The binder covered a patch of an Rrf2 family transcriptional regulator from Planctomycetota, made up of loops, short stretches of strand and the edges of helices. This surface mixed nonpolar side chains with exposed backbone and several charged groups.

Target sequence, possibly one domain of the protein: MLVSARVHYASIALAELARCQSNVAPVAVREITAKHDIPGPFLVQILQALRSAGWVQSIRGSQGGYRLIADPAELTLLEIADAIGCAETSCGKENGPDQKTLLERELQGTWDRASDAWRRVLGGITLAEIVERASADDGTMFYI

The starting binder was a nanobody (VHH) of 112 residues: EVQLVESGGGLVQAGGSLRLSCVASGIGASLKQNAWYRQPPGNERDWVATIGKERINYADSVKGRFTVSRDNAKNTLYLQMNSLEPEDTATYYCWDFKRRIWGQGTLVTVSS

Co-folded model of the target and the binder:
């Protein structure tokens, strides 16, 4: 899988918050875990990372939860992957003085091109686009 | 490389108004999605407002008193702060979501 479970569930959490953004009330953790069958402690760690990225706000209290504060029309899947799964870019370009063999250099060049293609795809897809397409799949609009 | 520079902070009496600016400079310094944060003395940085392409969001504590806006021709983000209270005292920071960079901050002090 080219996307870690952490990035996948972070994207799901953000999409759920984006769907509820017009709703004034925050979204409780349990609402997300029940709907998408995500382990609660894992989702809590993910939401803390999303808050640290500046995309969500936590709201304390018995009616608390999370709210999306970023505009999903300006949030790409690439930005989510970069912020949440930084280790996944470890196969990118390296500043190593260590280009010791032609074989290793050719393989690294191939991995870099694959990484660049992956990044271009995800950089072209917004969270808003995902939420819109998922809503259309609920049968409200099935024209072409 | 893009840099963010906040300005417009200062000392103001309670009930007063202040307008903060954040100028983005550098090659490719267009603003797409941006936010204001503030850090009260001795506390963590708190979100104030976000402005994107289609939405503007405000923290509940500033709704109705603060207005965020953006002038894309000048690559400048603004925060109009009205009806200021002593609890608004903080260093105010500009944030760029796309580049994940902060400005250096501008201090706002509201005296009673």
């Amino acid at each position: 899988m080219l996307v870690s479970a952490r990035v996948h569930y972070a994207s799901i959490a953000l999409a759920e918050l984006a769907r509820c953004q017009s709703n004034v009330a925050p979204v409780a953790v349990r609402e997300i875990t029940a709907k998408h069958d995500i382990p609660g402690p894992f989702l809590v760690q993910i939401l803390q990372a999303l808050r640290s990225a500046g995309w969500v706000q936590s709201i304390r209290g018995s009616q608390g939860g999370y709210r999306l504060i970023a505009d999903p029309a300006e949030l790409t899947l690439l930005e989510i992957a970069d912020a949440i799964g930084c280790a996944e870019t470890s196969c990118g370009k390296e500043n190593g003085p260590d280009q010791k063999t032609l074989l290793e250099r050719e393989l690294q060049g191939t991995w870099d091109r694959a990484s660049d293609a992956w990044r271009r795809v995800l950089g072209g897809i917004t969270l808003a686009e995902i939420v819109e397409r998922a809503s259309a799949d609920d049968g409200t609009m099935f024209y072409i | 490389e893009v840099q963010l520079v906040e300005s417009g902070g200062g000392l103001v009496q309670a009930g007063g108004s202040l307008r903060l600016s954040c100028v983005a400079s550098g090659i490719g310094a267009s603003l797409k999605q941006n936010a204001w944060y503030r850090q009260p003395p001795g506390n963590e940085r708190d979100w104030v407002a976000t402005i994107g392409k289609e939405r503007i969001n405000y923290a509940d504590s500033v709704k109705g008193r603060f207005t965020v806006s953006r002038d894309n021709a000048k690559n400048t983000l603004y925060l109009q702060m009205n009806s200021l209270e002593p609890e608004d005292t903080a260093t105010y920071y500009c944030w760029d979501f796309k580049r994940r960079i902060w400005g250096q901050g501008t201090l706002v002090t509201v005296s009673s």

Residues are numbered sequentially along each chain, not by an antibody scheme. All structures and binding changes described here were predicted by computation, and none was observed experimentally.

At the outset, the binder's CDR1 and CDR2 lay against the target loop from I69 to E74, while CDR3 reached target A53, W55 and E79. Each variant was compared with the parent sequence, meaning the best design up to that point.

## Variant 1: N57->V

Binder N57, in CDR2, formed a hydrogen bond with the backbone of target I69. Replacing it with valine was predicted to be beneficial, and N57->V entered the parent sequence.

The valine made no lasting contact of its own. Nearby, binder R55 gained hydrogen bonds to the backbone of target L68 and A70 while losing contact with P72, and binder F97 left target G54. The gain may have come from CDR2 settling differently against the loop.

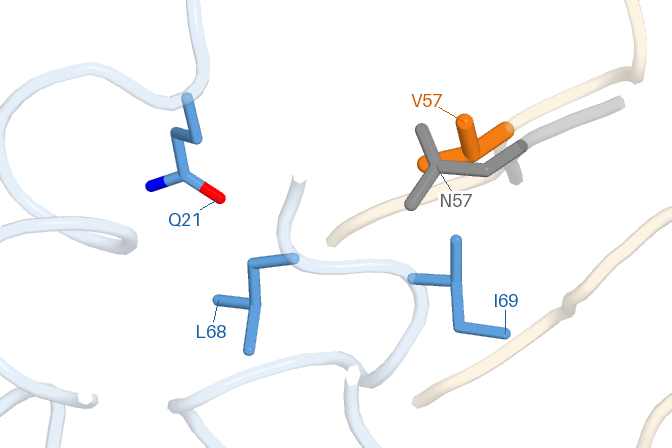
Binder mutation N57->V near target Q21, L68 and I69, with the old side chain gray, the new one orange and target residues blue. Only one of the repeated predictions is pictured each time, with dashes for its possible hydrogen bonds; the text goes by what most predictions agree on, which may be fewer bonds.

## Variant 2: K32->L

Binder K32, in CDR1, only grazed target E74. With leucine in its place, the modelled interface deteriorated sharply, and the mutation was discarded.

Leucine grazed E74 too, but binder K98 lost its salt bridge to that glutamate. Removing a positive charge beside an acidic surface may have cost more than the light contact suggested.

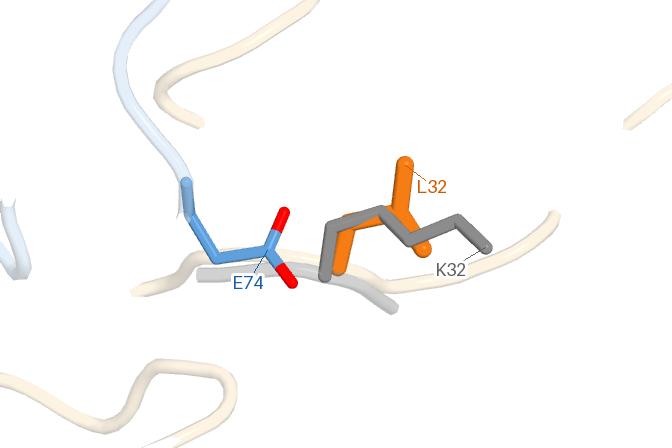
Binder mutation K32->L beside target E74.

## Variant 3: K98->N

In CDR3, binder K98 formed salt bridges with target E74 and E79 and a hydrogen bond to the E74 backbone. Asparagine here was predicted to impair binding severely and was not kept.

N98 made only a hydrogen bond to E79. Binder F97 regained contact with target G54, but binder R100 lost its hydrogen bond to the backbone of target A53. The short, neutral amide apparently could not engage both glutamates.

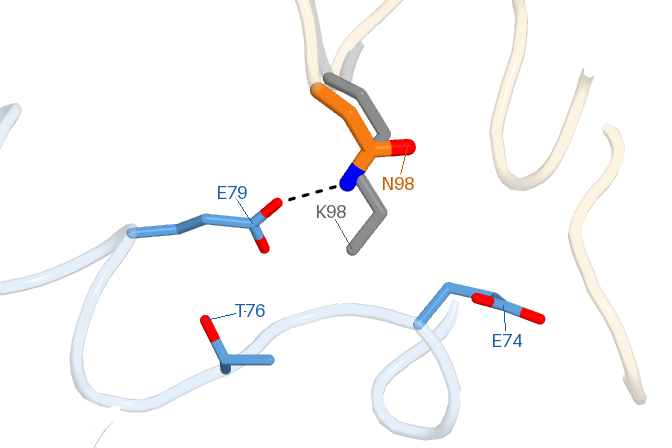
Binder mutation K98->N with target E74, T76 and E79.

## Variant 4: E54->D and R100->Y

Binder E54, in CDR2, lay against target A73 and bonded to D71 through its own backbone. Binder R100, in CDR3, rested on target A53 and hydrogen-bonded to its backbone. Changing them to aspartate and tyrosine was predicted to be strongly deleterious, so the parent sequence stood.

No reliable complex emerged. Aspartate may have held its charge too near target D71, or tyrosine may have been a poor substitute for the flexible arginine, but the effects could not be separated.

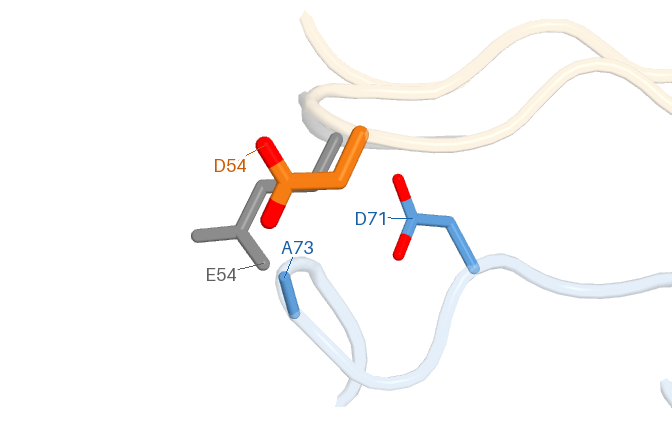
Binder mutation E54->D near target D71 and A73.

## Variant 5: K32->R and K53->N

Binder K32 brushed target E74, while binder K53, in CDR2, lay against E74 and made a backbone hydrogen bond to D71. The modelled interface deteriorated with arginine at 32 and asparagine at 53, and neither was retained.

R32 formed a salt bridge with E74, and N53 preserved the lysine's contacts, so the contacts did not explain the decline. Loss of positive charge at 53 was one possible cause, though neither mutation was tested alone.

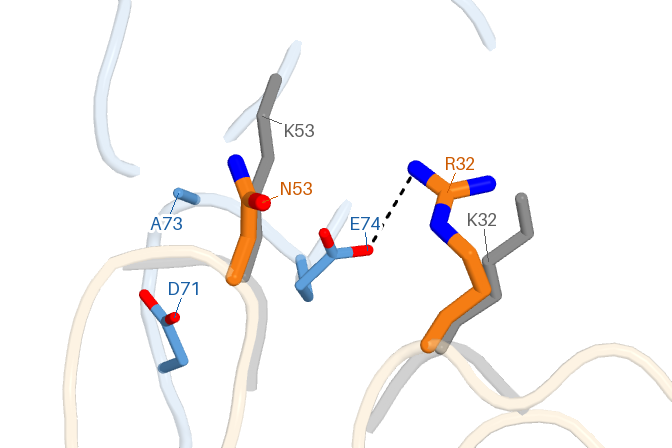
Binder mutations K32->R and K53->N with target D71, A73 and E74.

## Variant 6: Q33->N

Binder Q33, in CDR1, nestled among target A70, D71 and E74 and hydrogen-bonded to the D71 backbone. Shortening it to asparagine was predicted to impair binding greatly, and glutamine stayed.

The variant could not be placed on the target with confidence. Asparagine carries the same amide on a chain one methylene shorter, which suggests that reach to the target backbone was essential.

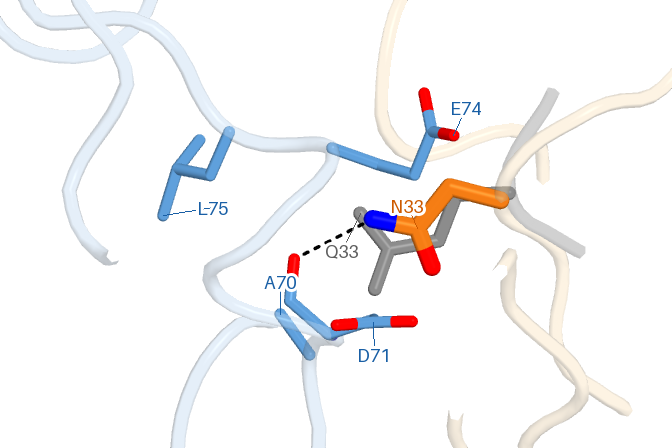
Binder mutation Q33->N among target A70, D71, E74 and L75.

## Variant 7: K53->R and F97->L

Binder K53 contacted target D71 and E74, and binder F97, in CDR3, rested against target W55 and A70. Together, arginine at 53 and leucine at 97 were predicted to be neutral, leaving the parent sequence unchanged.

R53 added a salt bridge to E74, while L97 only skimmed target A53, G54, W55 and A70. Binder K98 lost its own bridge to E74, and binder T50 and R100 lost hydrogen bonds to the target backbone. Gains and losses may have cancelled.

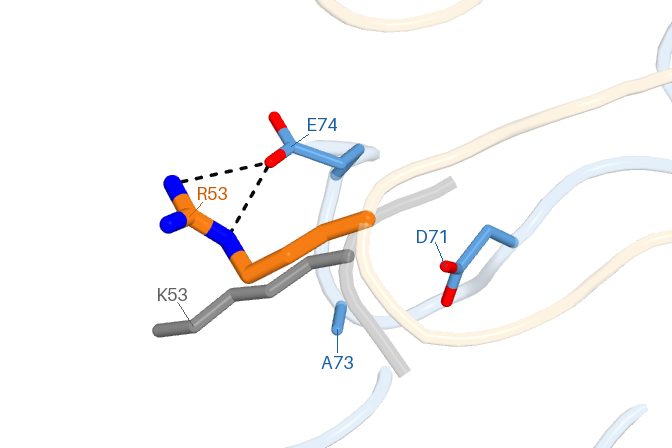
Binder mutation K53->R with target D71, A73 and E74.

## Variant 8: G52->A

Binder G52, in CDR2, made glancing contact with target D71 and E74. Alanine was predicted to be highly deleterious and was set aside.

The model found no dependable binding arrangement. Binder residues 53 to 55 all bonded to D71 through their backbone, and an added methyl group may have crowded this close approach or disfavored a turn that needed glycine.

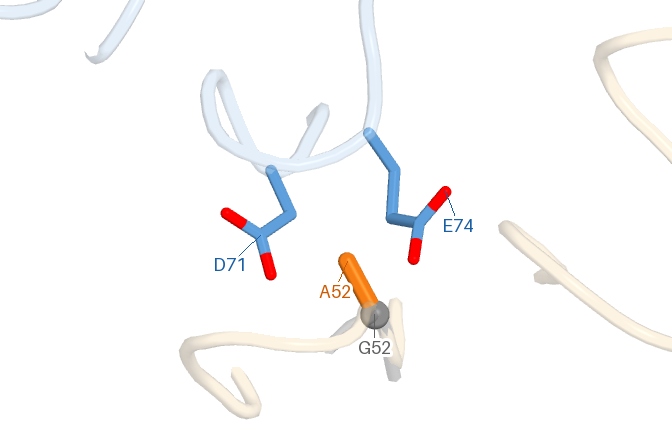
Binder mutation G52->A, laid onto the earlier design's pose, beside target D71 and E74.

## Variant 9: R55->K and K98->H

Binder R55, in CDR2, hydrogen-bonded to target Q21 and the backbone of L68 and A70, and its own backbone bonded to D71. Binder K98 bridged target E74 and E79. With lysine at 55 and histidine at 98, the modelled interface improved, and both mutations joined the parent sequence.

K55 kept the bonds to Q21 and D71 but gave up those to L68 and A70. H98 hydrogen-bonded to both glutamates, suggesting that engaging the pair mattered more than a full positive charge. Binder Q33 gained a bond to the E74 backbone, although binder E54 now lay near the like-charged D71. Neither mutation could be credited individually.

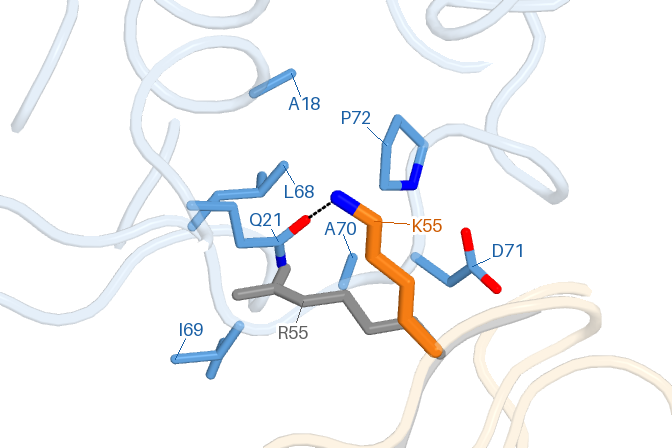
Binder mutation R55->K with target Q21 and the segment from L68 to P72.

## Variant 10: K55->Y

Binder K55 lay along target D71, bonding to it through the backbone, and hydrogen-bonded to target Q21. Tyrosine was predicted to impair binding markedly and was not adopted.

No trustworthy complex was obtained. Arginine and lysine had both been accommodated, so the site probably preferred a flexible, positive side chain beside D71 to a rigid ring.

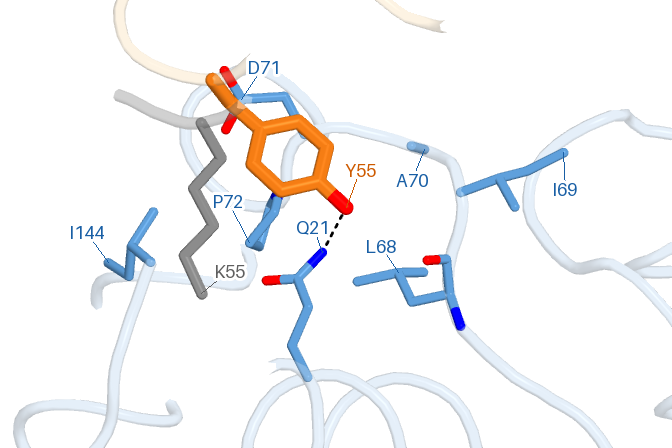
Binder mutation K55->Y with target Q21, L68 to P72, and I144.

## Variant 11: H98->D

Binder H98 shared hydrogen bonds with target E74 and E79. Substitution by aspartate was predicted to be severely deleterious, and histidine remained.

The binder no longer had a well-defined position on the target. A carboxylate between glutamates would be expected to repel them and, when ionized, could not donate hydrogen bonds.

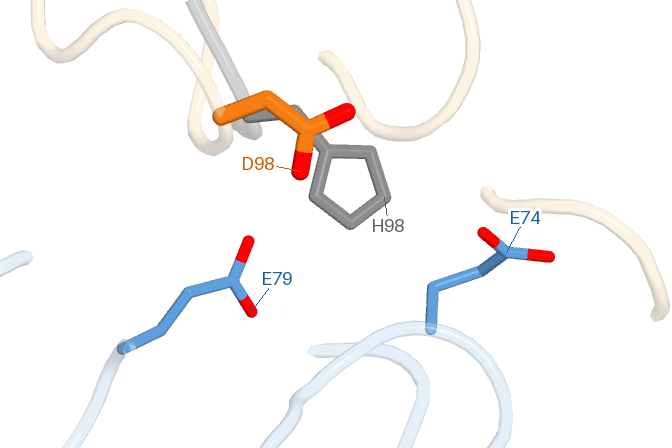
Binder mutation H98->D with target E74 and E79.

## Variant 12: G52->A

In the updated parent sequence, binder G52 lightly touched only target D71. Alanine was tried in this setting, and the modelled interface deteriorated drastically, so glycine was kept.

Again no convincing complex formed. The same result in a different background supported a need for glycine's small size or backbone freedom.

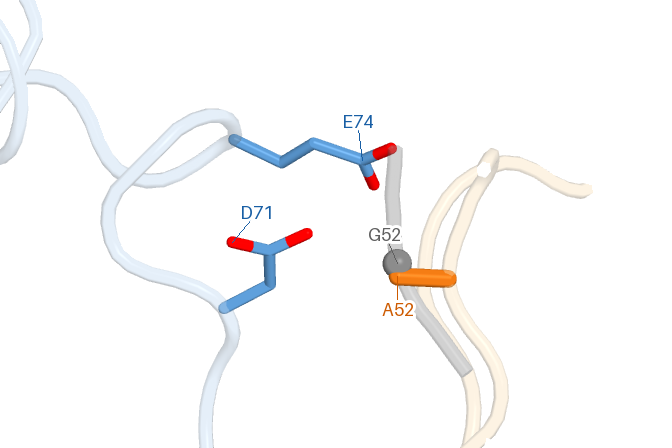
Binder mutation G52->A near target D71 and E74.

## Variant 13: V57->L

Binder V57 now just reached target Q21. Leucine was predicted to improve binding, and V57->L was carried into the parent sequence.

L57 settled against both Q21 and I69. Its longer nonpolar side chain probably covered surface that valine had left open, without needing the hydrogen bond made by the original asparagine.

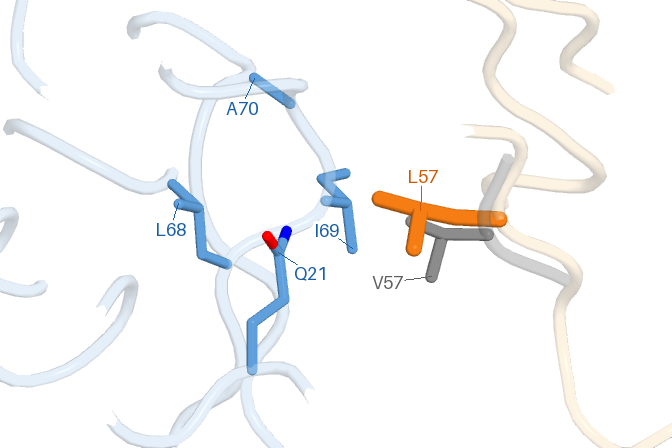
Binder mutation V57->L with target Q21, L68, I69 and A70.

## Variant 14: F97->L

Binder F97 still leaned on target W55 and A70. Leucine, introduced alone this time, was predicted to be strongly deleterious and was dropped.

L97 kept A70 but lost W55. Binder R100 picked up target A83 but lost its hydrogen bond to A53, binder H98 lost its bond to E74, and binder K53 left A73. The aromatic ring probably helped seat CDR3. In variant 7, K53->R or the different parent sequence may have masked this cost.

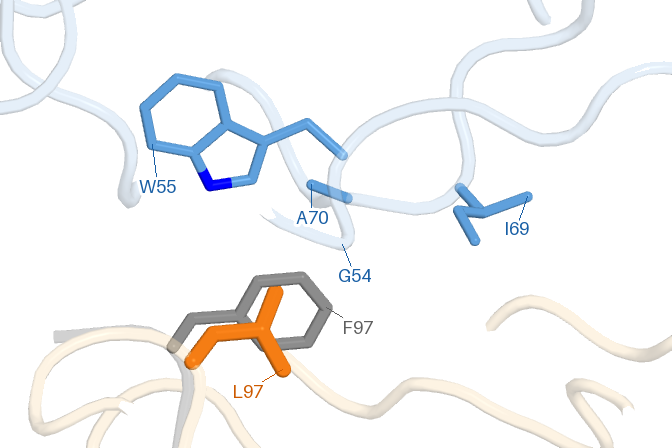
Binder mutation F97->L with target G54, W55, I69 and A70.

## Variant 15: R100->S

Binder R100 lay over target A53 and hydrogen-bonded to its backbone. Serine was predicted to impair binding, and arginine was retained.

S100 had no persistent contact with the target, and binder K53 lost touch with target A73. Serine was probably too short to reach the helix end that arginine engaged.

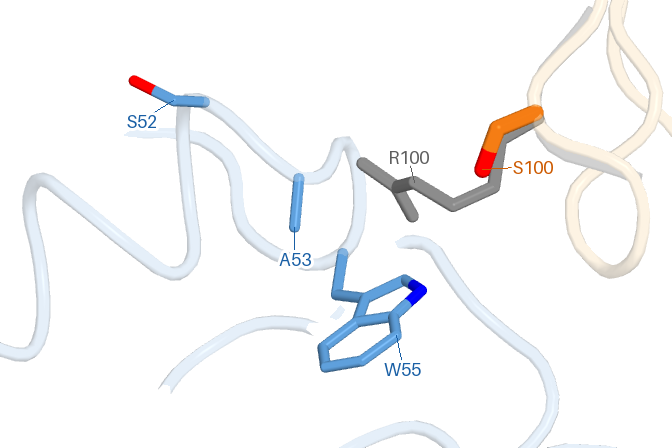
Binder mutation R100->S near target S52, A53 and W55.

## The final design and the target's preferences

Variant 13 was the best design overall. It differed from the start by R55->K, N57->L and K98->H, and was predicted to bind far better, with a confidently modelled interface.

Final sequence: EVQLVESGGGLVQAGGSLRLSCVASGIGASLKQNAWYRQPPGNERDWVATIGKEKILYADSVKGRFTVSRDNAKNTLYLQMNSLEPEDTATYYCWDFHRRIWGQGTLVTVSS

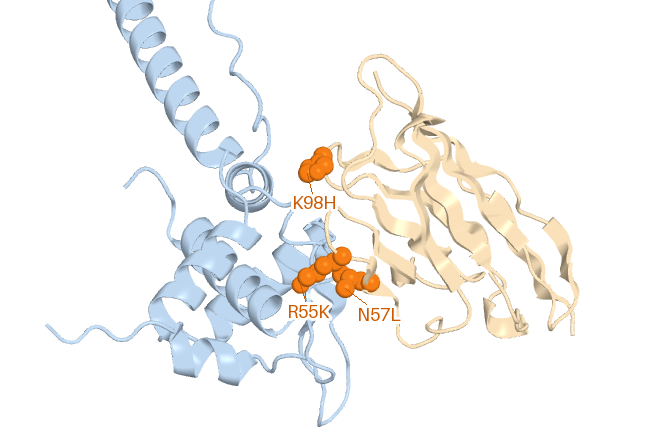
The whole final complex, with the target pale blue, the binder pale orange and the side chains that differ from the start as orange spheres.

The predictions favored a close fit to the target loop around D71. This called for glycine at binder position 52, glutamine at 33 to reach the target backbone, and a flexible basic residue at 55 to meet Q21. Leucine was preferred at binder position 57, against target Q21 and I69. Binder W47 and T50 on target I69, and binder D60 opposite target R67, also contributed contacts but were never varied.

In CDR3, the predictions favored an aromatic ring at 97 against target W55, a hydrogen-bond donor at 98 able to engage both E74 and E79, and arginine at 100 to reach A53. They disfavored any added bulk at 52, a ring at 55, shortened side chains at 33 or 100, and asparagine or aspartate at 98. Near target E74, replacing binder K32 with a nonpolar residue was predicted to be costly, yet paired mutations that added a salt bridge there brought no net gain.